# Substitutions in a nanobody against UPF0122 protein DBX62_10290

The target is UPF0122 protein DBX62_10290 from Clostridia.

Target sequence: MDKRLRLGLLLDWYGALLTDRQRATLEQSLNEDCSLAEIAEREGVSRQAVRDAILRGEDQLEQYEAKLGFLARDMALIASINEMRKNSADEDMQKGLDALIERIEGNNGI

Starting nanobody, numbered sequentially along the chain: QVQLVESGGGLVQAGGSLRLSCAASGSRFIILARGWYRQAPGKQRELVAAITGRGRLIYADSVKGRFTLSRDNAKNTVYLQMNSLKPEDTAVYYCNVGTYREYWGQGTQVTVSS

Modelled complex:
């Protein structure tokens, strides 16, 4: 999995556990409108300080995932649901699984 | 089974624009993310842009400020608007849908001439 994609998925699960400043810095690092230089200027710090804050924020998100495992559990649940959906011929079951899929693809973890 | 149909590639002059489309069809699967990857000759496939299930947008540093990913959920389609194109953007662009496994389109060639 691409590192930026993983960071985005971890932010979807754990972003609310970060301080507003930490979350904003990480979100800006993924955004099409923000370079490291622009983040540094906005925060009144060096580019290296922004890079270091991103690395620390990434490590903190990985520690939450190591302790809580919500992303890994979600991926395991998705694998099971997709297998059932693939194998089901019952239209009512398919509709129920489709509704469950839509609920999971929305934010269910906050 | 998910089928992905890409369109919008072609030849363009440096500084030009292209818009790629990827329509998804087939059986309903849970999607972790969807977007675009690219592979230039002799290079590894790299992420260009993606959107997570919650709508979080992710861009590679090399395309920030030039490329915009959007989606139309009613058409089950994602778009990549590519502006200010450079010769370095020349690659095969692949639509991707990430679930518990990866689904890939056939790829569309983008060629940026100087």
């Amino acid at each position: 999995m691409d590192k930026r994609l993983r960071l985005g998925l971890l932010l979807d699960w754990y972003g609310a556990l970060l301080t507003d400043r930490q979350r904003a810095t990480l979100e800006q690092s993924l955004n099409e409108d923000c370079s490291l230089a622009e983040i540094a200027e906005r925060e009144g710090v060096s580019r290296q300080a922004v890079r270091d804050a991103i690395l620390r924020g990434e490590d903190q998100l990985e520690q939450y995932e190591a302790k809580l495992g919500f992303l890994a559990r979600d991926m395991a649940l998705i694998a099971s649901i997709n297998e059932m959906r693939k194998n089901s011929a019952d239209e009512d079951m398919q509709k129920g699984l489709d509704a469950l899929i839509e609920r999971i693809e929305g934010n269910n973890g906050i | 089974q998910v089928q992905l149909v890409e369109s919008g590639g072609g030849l363009v002059q440096a500084g030009g624009s292209l818009r790629l489309s990827c329509a998804a069809s087939g059986s309903r699967f849970i999607i972790l993310a969807r977007g675009w990857y690219r592979q230039a000759p002799g290079k590894q496939r790299e992420l260009v842009a993606a959107i997570t299930g919650r709508g979080r947008l992710i861009y590679a540093d090399s395309v920030k400020g030039r490329f915009t990913l959007s989606r139309d959920n009613a058409k089950n389609t994602v778009y990549l608007q590519m502006n200010s194109l450079k010769p370095e953007d020349t690659a095969v662009y692949y639509c991707n849908v990430g679930t518990y496994r990866e689904y890939w389109g056939q790829g569309t060639q983008v060629t940026v001439s100087s």

All structures and outcomes here are computed, not measured, and real binding may differ.

## CDR1 and CDR2 against the target helices

The first design pairs R28H with I58W. In the starting nanobody, our reference, Arg28 lies against target Ile101 and forms a salt bridge with Glu105, while Ile58 rests on target Arg4 and Leu5. The pair is expected to reduce affinity sharply. No reliable pose emerges, and either the weakened charge or the bulky indole could be responsible.

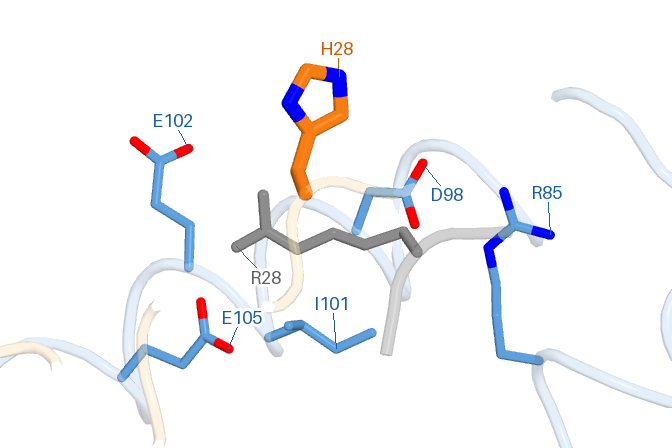
R28H near target Ile101, Glu102 and Glu105, overlaid on the reference pose, with the old side chain gray, the new one orange and target residues blue. These views use one predicted model apiece and draw its polar contacts as dashes; the text counts only contacts that most of the models share.

I58A alone shortens the side chain that meets target Arg4 and Leu5. This design scores far below the reference. Its binding mode is uncertain, which suggests that the nonpolar bulk of isoleucine helps seat CDR2.

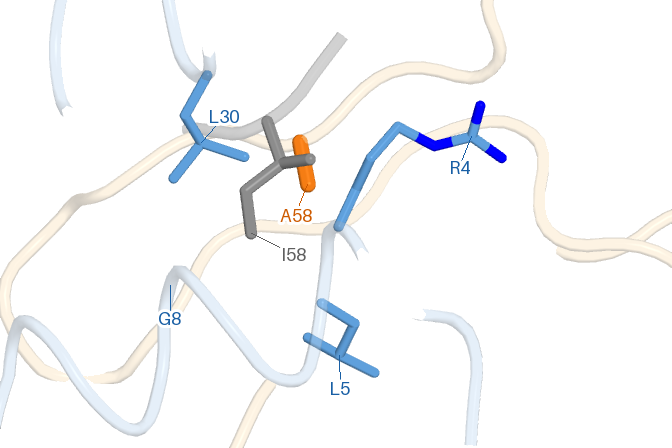
I58A beside target Arg4, Leu5, Gly8 and Leu30.

F29Y adds a hydroxyl to a CDR1 ring that leans on target Asn82. Predicted binding is essentially unchanged, and the reference stays. Tyr29 only grazes target Arg85, and the binder's Arg28 loses its salt bridge, so the hydroxyl seems to offer no net benefit.

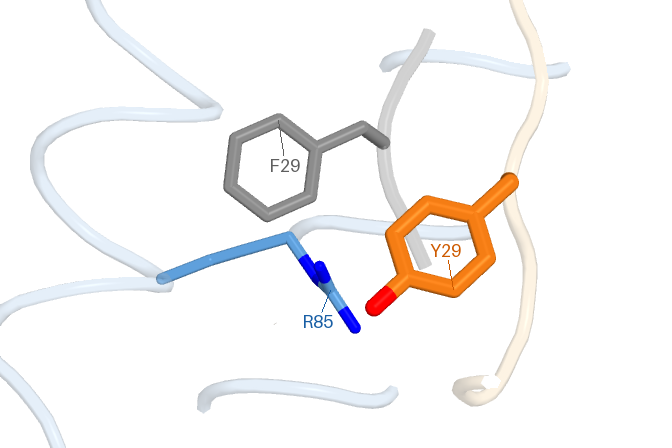
F29Y near target Arg85, with the old binder overlaid on the new pose.

Next, R28I removes the charge facing target Glu105, and I58E introduces one beside target Arg4 and Leu5. Together they are predicted to destabilize the complex greatly. The model finds no dependable pose. Glutamate might seem a good partner for arginine, but every replacement of Ile58 so far has cost a well-defined complex, although only alanine was tested alone.

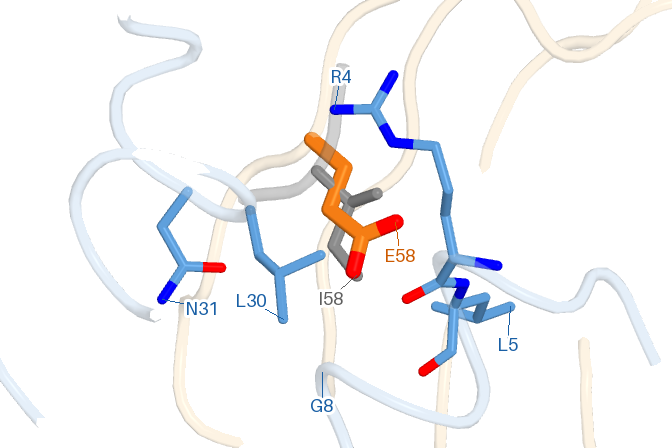
I58E among target Arg4, Leu5, Gly8, Leu30 and Asn31.

I30T and L32Y make CDR1 more polar. Binder Ile30 nestles among target Ile78, Ile81, Ile101, Ile104 and Glu105, with its backbone hydrogen-bonded to Asn82, and Leu32 touches target Met75 and Ile78. The design scores about level with the reference and is not kept. The pose shifts: Thr30 hydrogen-bonds to target Glu102, and Tyr32 has no lasting partner. The similar result may therefore reflect a different fit rather than tolerance within the original one.

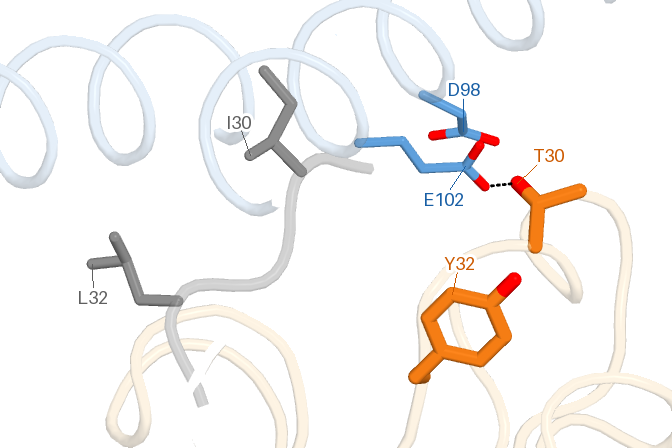
I30T and L32Y with target Asp98 and Glu102, the old binder overlaid on the new pose.

The next design combines I31F and R56S. Binder Ile31 just brushes target Glu105, whereas Arg56 lies along target Gly8, Leu11 and Glu27 and forms salt bridges with Asp12 and Glu27. Predicted binding is reduced. Phe31 remains peripheral, and Ser56 hardly reaches target Gly8 and Asp12. Losing a long cation between acidic residues is the likelier cause, though the substitutions are not separated.

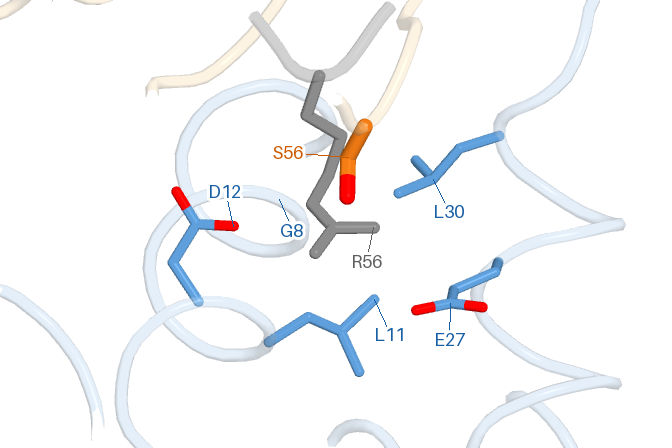
R56S near target Gly8, Leu11, Asp12 and Glu27.

## CDR1 and CDR3 at the nonpolar surface

I30L changes only the branching of the side chain lodged among target Ile78, Ile81, Ile101 and Ile104. It is expected to enhance affinity, and this design becomes the reference. Leu30 keeps the same partners and the backbone hydrogen bond to target Asn82. The contacts alone do not explain the gain, but leucine may fit the hydrophobic patch more comfortably.

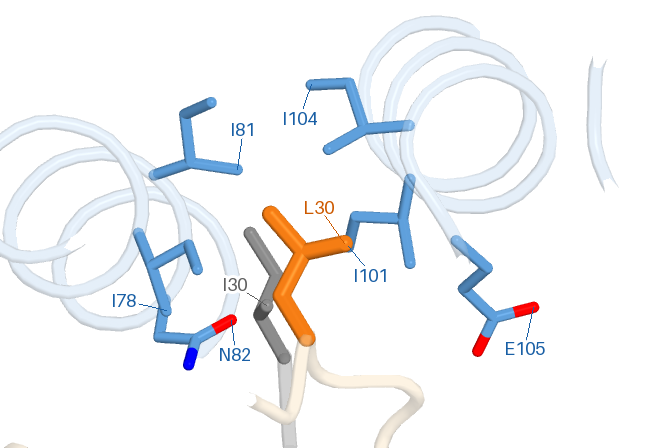
I30L among target Ile78, Ile81, Asn82, Ile101, Ile104 and Glu105.

I31P alters the neighboring residue, which in the new reference only skims target Ile78. The design scores below that reference. Pro31 makes a glancing contact with target Glu105, while binder Leu30 loses target Ile81 and its hydrogen bond to Asn82. Proline restricts the backbone and may disturb the loop.

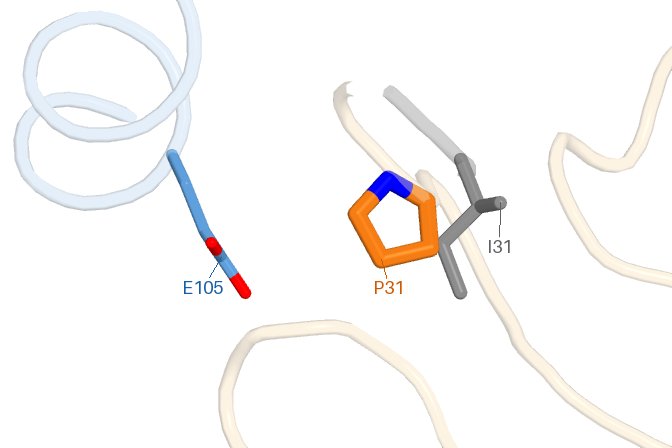
I31P near target Glu105.

G98V adds a side chain at a CDR3 position with no persistent target contact. The substitution is predicted to stabilize the complex and is carried forward. Val98 lightly touches target Met1 and Leu5. Elsewhere, binder Tyr37 gains contact with target Asp2, and binder Arg28 and Tyr59 form backbone hydrogen bonds to target Arg85 and Arg4, respectively. Valine may steady CDR3 or fill a small gap. Binder Leu30 again loses target Ile81 and Asn82, so those losses alone probably do not explain the proline result.

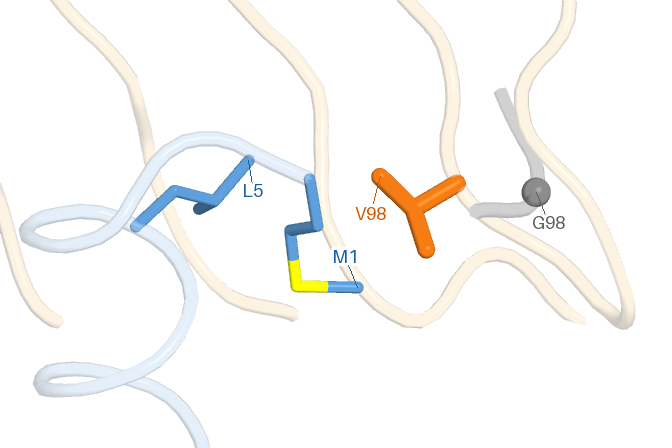
G98V beside target Met1 and Leu5.

## Around target Asp12, Asn31 and Ile78

T52Y and G53L enlarge adjacent CDR2 residues. Thr52 touches target Leu9 and hydrogen-bonds to Asp12, while Gly53 sits at the edge of target Ile110. Predicted binding is greatly reduced. The pose moves, with Tyr52 against target Leu5, Gly8 and Leu9, and Leu53 against target Ile104 and Glu105. Tyr52 hydrogen-bonds to the Leu5 backbone, but the bond to Asp12 is gone, and binder Glu46 approaches the like-charged target Asp33. The added bulk probably does not fit the original arrangement.

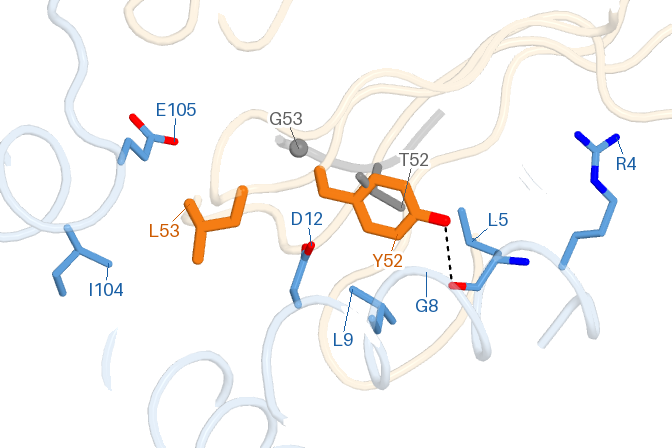
T52Y and G53L with target Leu5, Gly8, Leu9, Asp12, Ile104 and Glu105.

A50D comes with Y100L. Binder Ala50 is in faint contact with target Leu5, and Tyr100 spreads over target Met75, Ile78, Ala79 and Asn82, hydrogen-bonding to the last. This design falls far below the reference. No trustworthy pose is available to interpret. Burying a carboxylate beside Leu5 could be costly, but the effect of losing the ring cannot be separated from it.

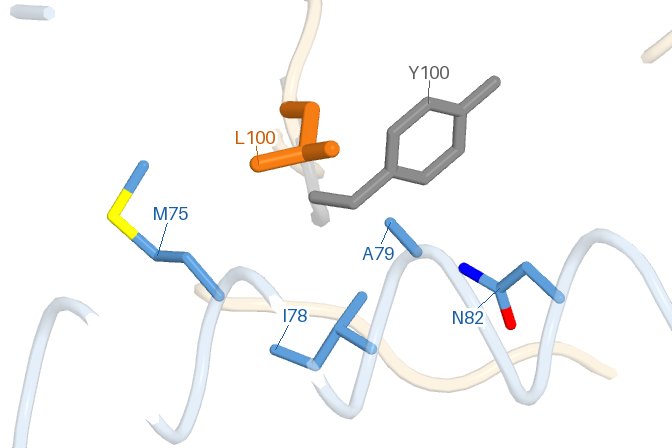
Y100L near target Met75, Ile78, Ala79 and Asn82.

T52I keeps a branched side chain next to target Leu9 but removes the hydroxyl that bonds to Asp12. It is expected to reduce affinity substantially. Ile52 meets target Leu5, Gly8 and Leu9, while binder Arg54 also loses its hold on Asp12. As with tyrosine, extra nonpolar contact apparently cannot replace a small hydrogen-bond donor placed beside this carboxylate.

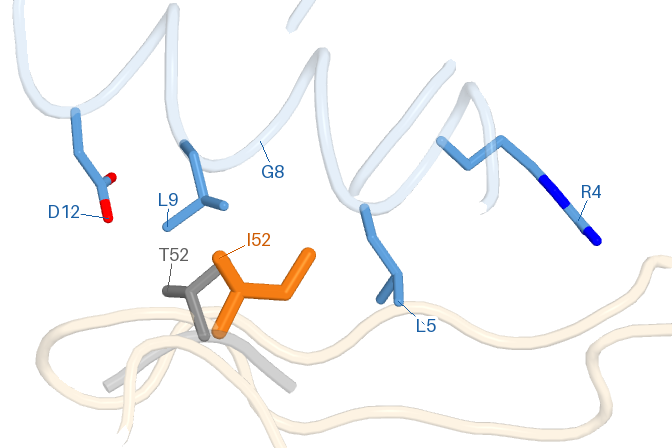
T52I among target Leu5, Gly8, Leu9 and Asp12.

I31A and L32Y return to CDR1, where Ile31 now grazes target Ile110 and Leu32 rests against target Ile78. The pair is predicted to destabilize the complex. Ala31 stays marginal, and Tyr32 reaches target Met75, Ile78 and Asn108. Binder Leu30, however, loses Ile78, and Arg28 loses its salt bridge to target Glu105. The ring may crowd the loop, although L32Y was part of an earlier neutral design, and every design altering Ile31 has scored lower.

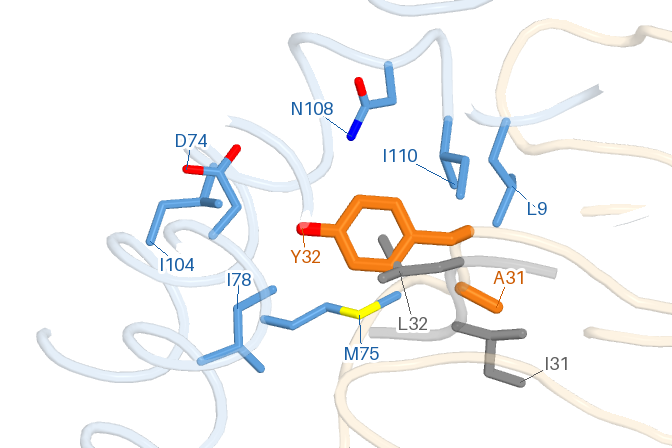
L32Y and I31A with target Leu9, Met75, Ile78, Ile104 and Asn108.

R54Y is combined with L57A. Binder Arg54 contacts target Asp12 and Asn108 and hydrogen-bonds to their backbones, while the Leu57 backbone bonds to target Asn31. Predicted binding is reduced. Tyr54 still touches both partners but hydrogen-bonds only to Asn108, and Ala57 merely brushes target Leu30 and Asn31. Removing a positive charge near Asp12 may matter, though either substitution could contribute.

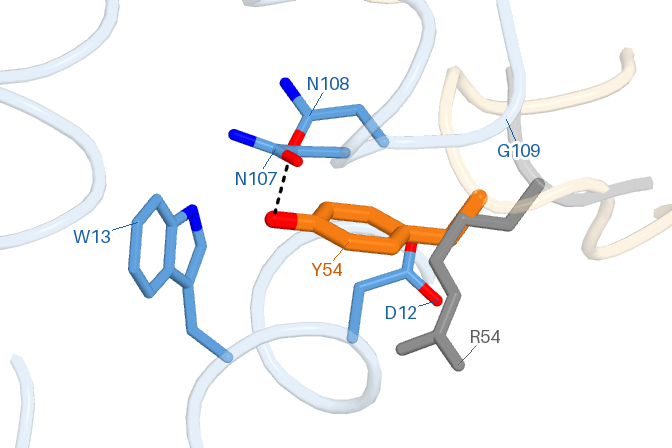
R54Y near target Asp12, Trp13, Asn107 and Asn108.

L57S alone puts a small polar residue where the binder backbone bonds to target Asn31. It scores about the same as the reference, which is retained. Ser57 loses that bond and only skims target Leu30. Neither the bond nor the leucine side chain seems essential, which points toward R54Y as the cause of the previous decline.

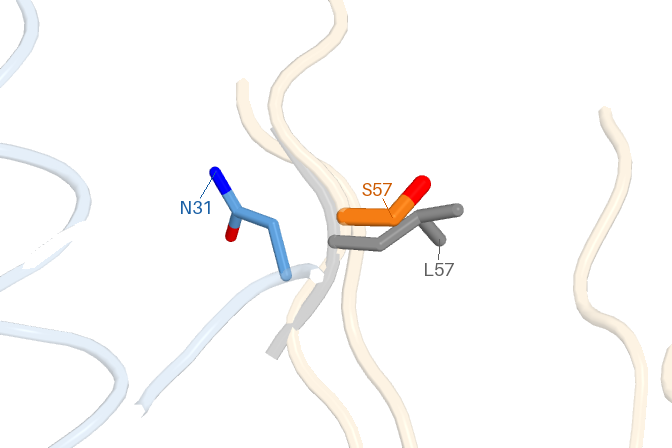
L57S beside target Asn31.

L57V places a shorter, branched hydrophobe at the same site by target Asn31. Predicted binding is again about unchanged, and leucine stays. Val57 makes only slight contact with Asn31, while binder Arg56 gains contact with that residue. The position appears tolerant of both polar and nonpolar side chains.

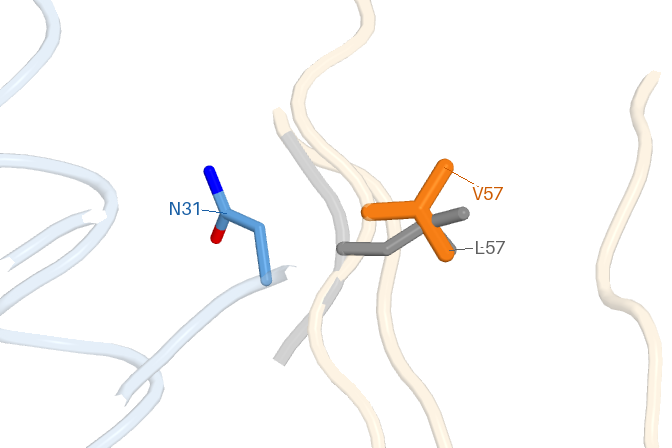
L57V beside target Asn31.

G53S and Y100D change a glycine lying near target Ile110 and the tyrosine covering target Met75, Ile78, Ala79 and Asn82. Predicted binding is improved, and this design becomes the reference. Ser53 lightly touches target Asn108 and Ile110, and Asp100 retains only target Ala79. Meanwhile, binder Leu30 regains target Ile81 and its backbone bond to Asn82, and Arg28 recovers contact with target Glu102. CDR1 may settle better in this combination, but neither substitution can be credited alone. The tyrosine ring appears dispensable here, which casts more suspicion on A50D in the earlier pair.

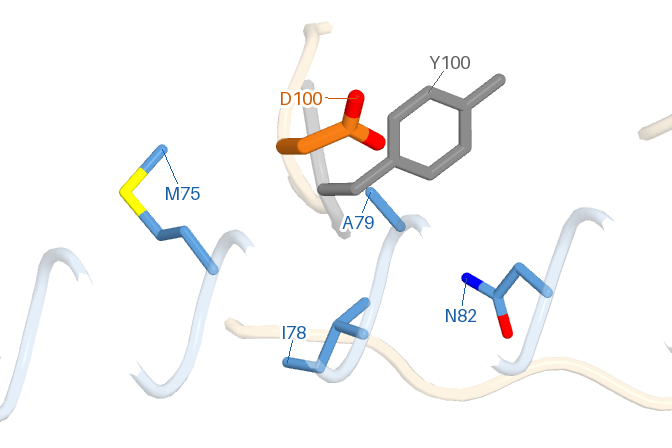
Y100D near target Met75, Ile78, Ala79 and Asn82.

L30D replaces the binder leucine held among target Ile78, Ile81, Ile101, Ile104 and Glu105 with an acid of similar shape. The change is expected to reduce affinity. Asp30 hydrogen-bonds to target Asn82 and still touches Ile78 and Ile101, but loses the rest of the patch. A charge among these isoleucines, close to Glu105, probably costs more than the neutral threonine did in its shifted pose.

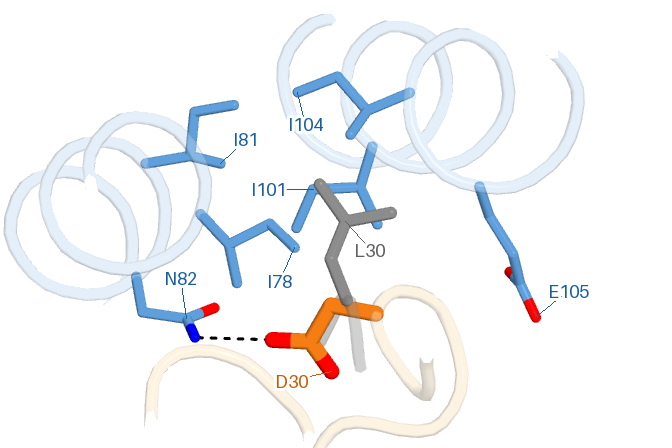
L30D among target Ile78, Ile81, Asn82, Ile101, Ile104 and Glu105.

## The interface as a whole

The best design carries I30L, G53S, G98V and Y100D. It scores far above the starting nanobody, and its interface is predicted with confidence.

Final sequence: QVQLVESGGGLVQAGGSLRLSCAASGSRFLILARGWYRQAPGKQRELVAAITSRGRLIYADSVKGRFTLSRDNAKNTVYLQMNSLKPEDTAVYYCNVVTDREYWGQGTQVTVSS

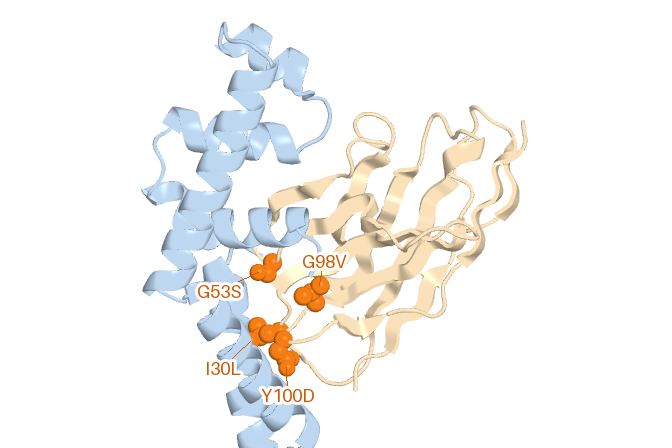
The final complex, with the target pale blue, the binder pale orange and the side chains that differ from the start as orange spheres.

In CDR1, the predictions favor an aliphatic residue at position 30, with leucine the best of those tried, to fill the patch formed by target Ile78, Ile81, Ile101 and Ile104. Beside it, binder Leu32 covers target Leu9, Leu71, Met75 and Ile78, and Arg28 pairs with target Glu105, although neither was tested alone. Ile31 is best retained despite its sparse contacts.

In CDR2, they favor a small hydrogen-bond donor, Thr52, facing target Asp12, supported by the positive charges of Arg54 and Arg56, the latter also reaching target Glu27. They also favor the branched hydrophobe Ile58 against target Arg4 and Leu30. Valine is preferred over glycine at binder position 98, Ser53 and Asp100 are supported as a pair, and positions 29 and 57 accept the single changes tried.

The predictions argue against an acid at binder position 30 and probably at 50, proline at 31, a larger or nonpolar residue at 52, removing the CDR2 arginines and shortening Ile58. Added contacts seem to help little when they displace the polar interactions around target Asp12.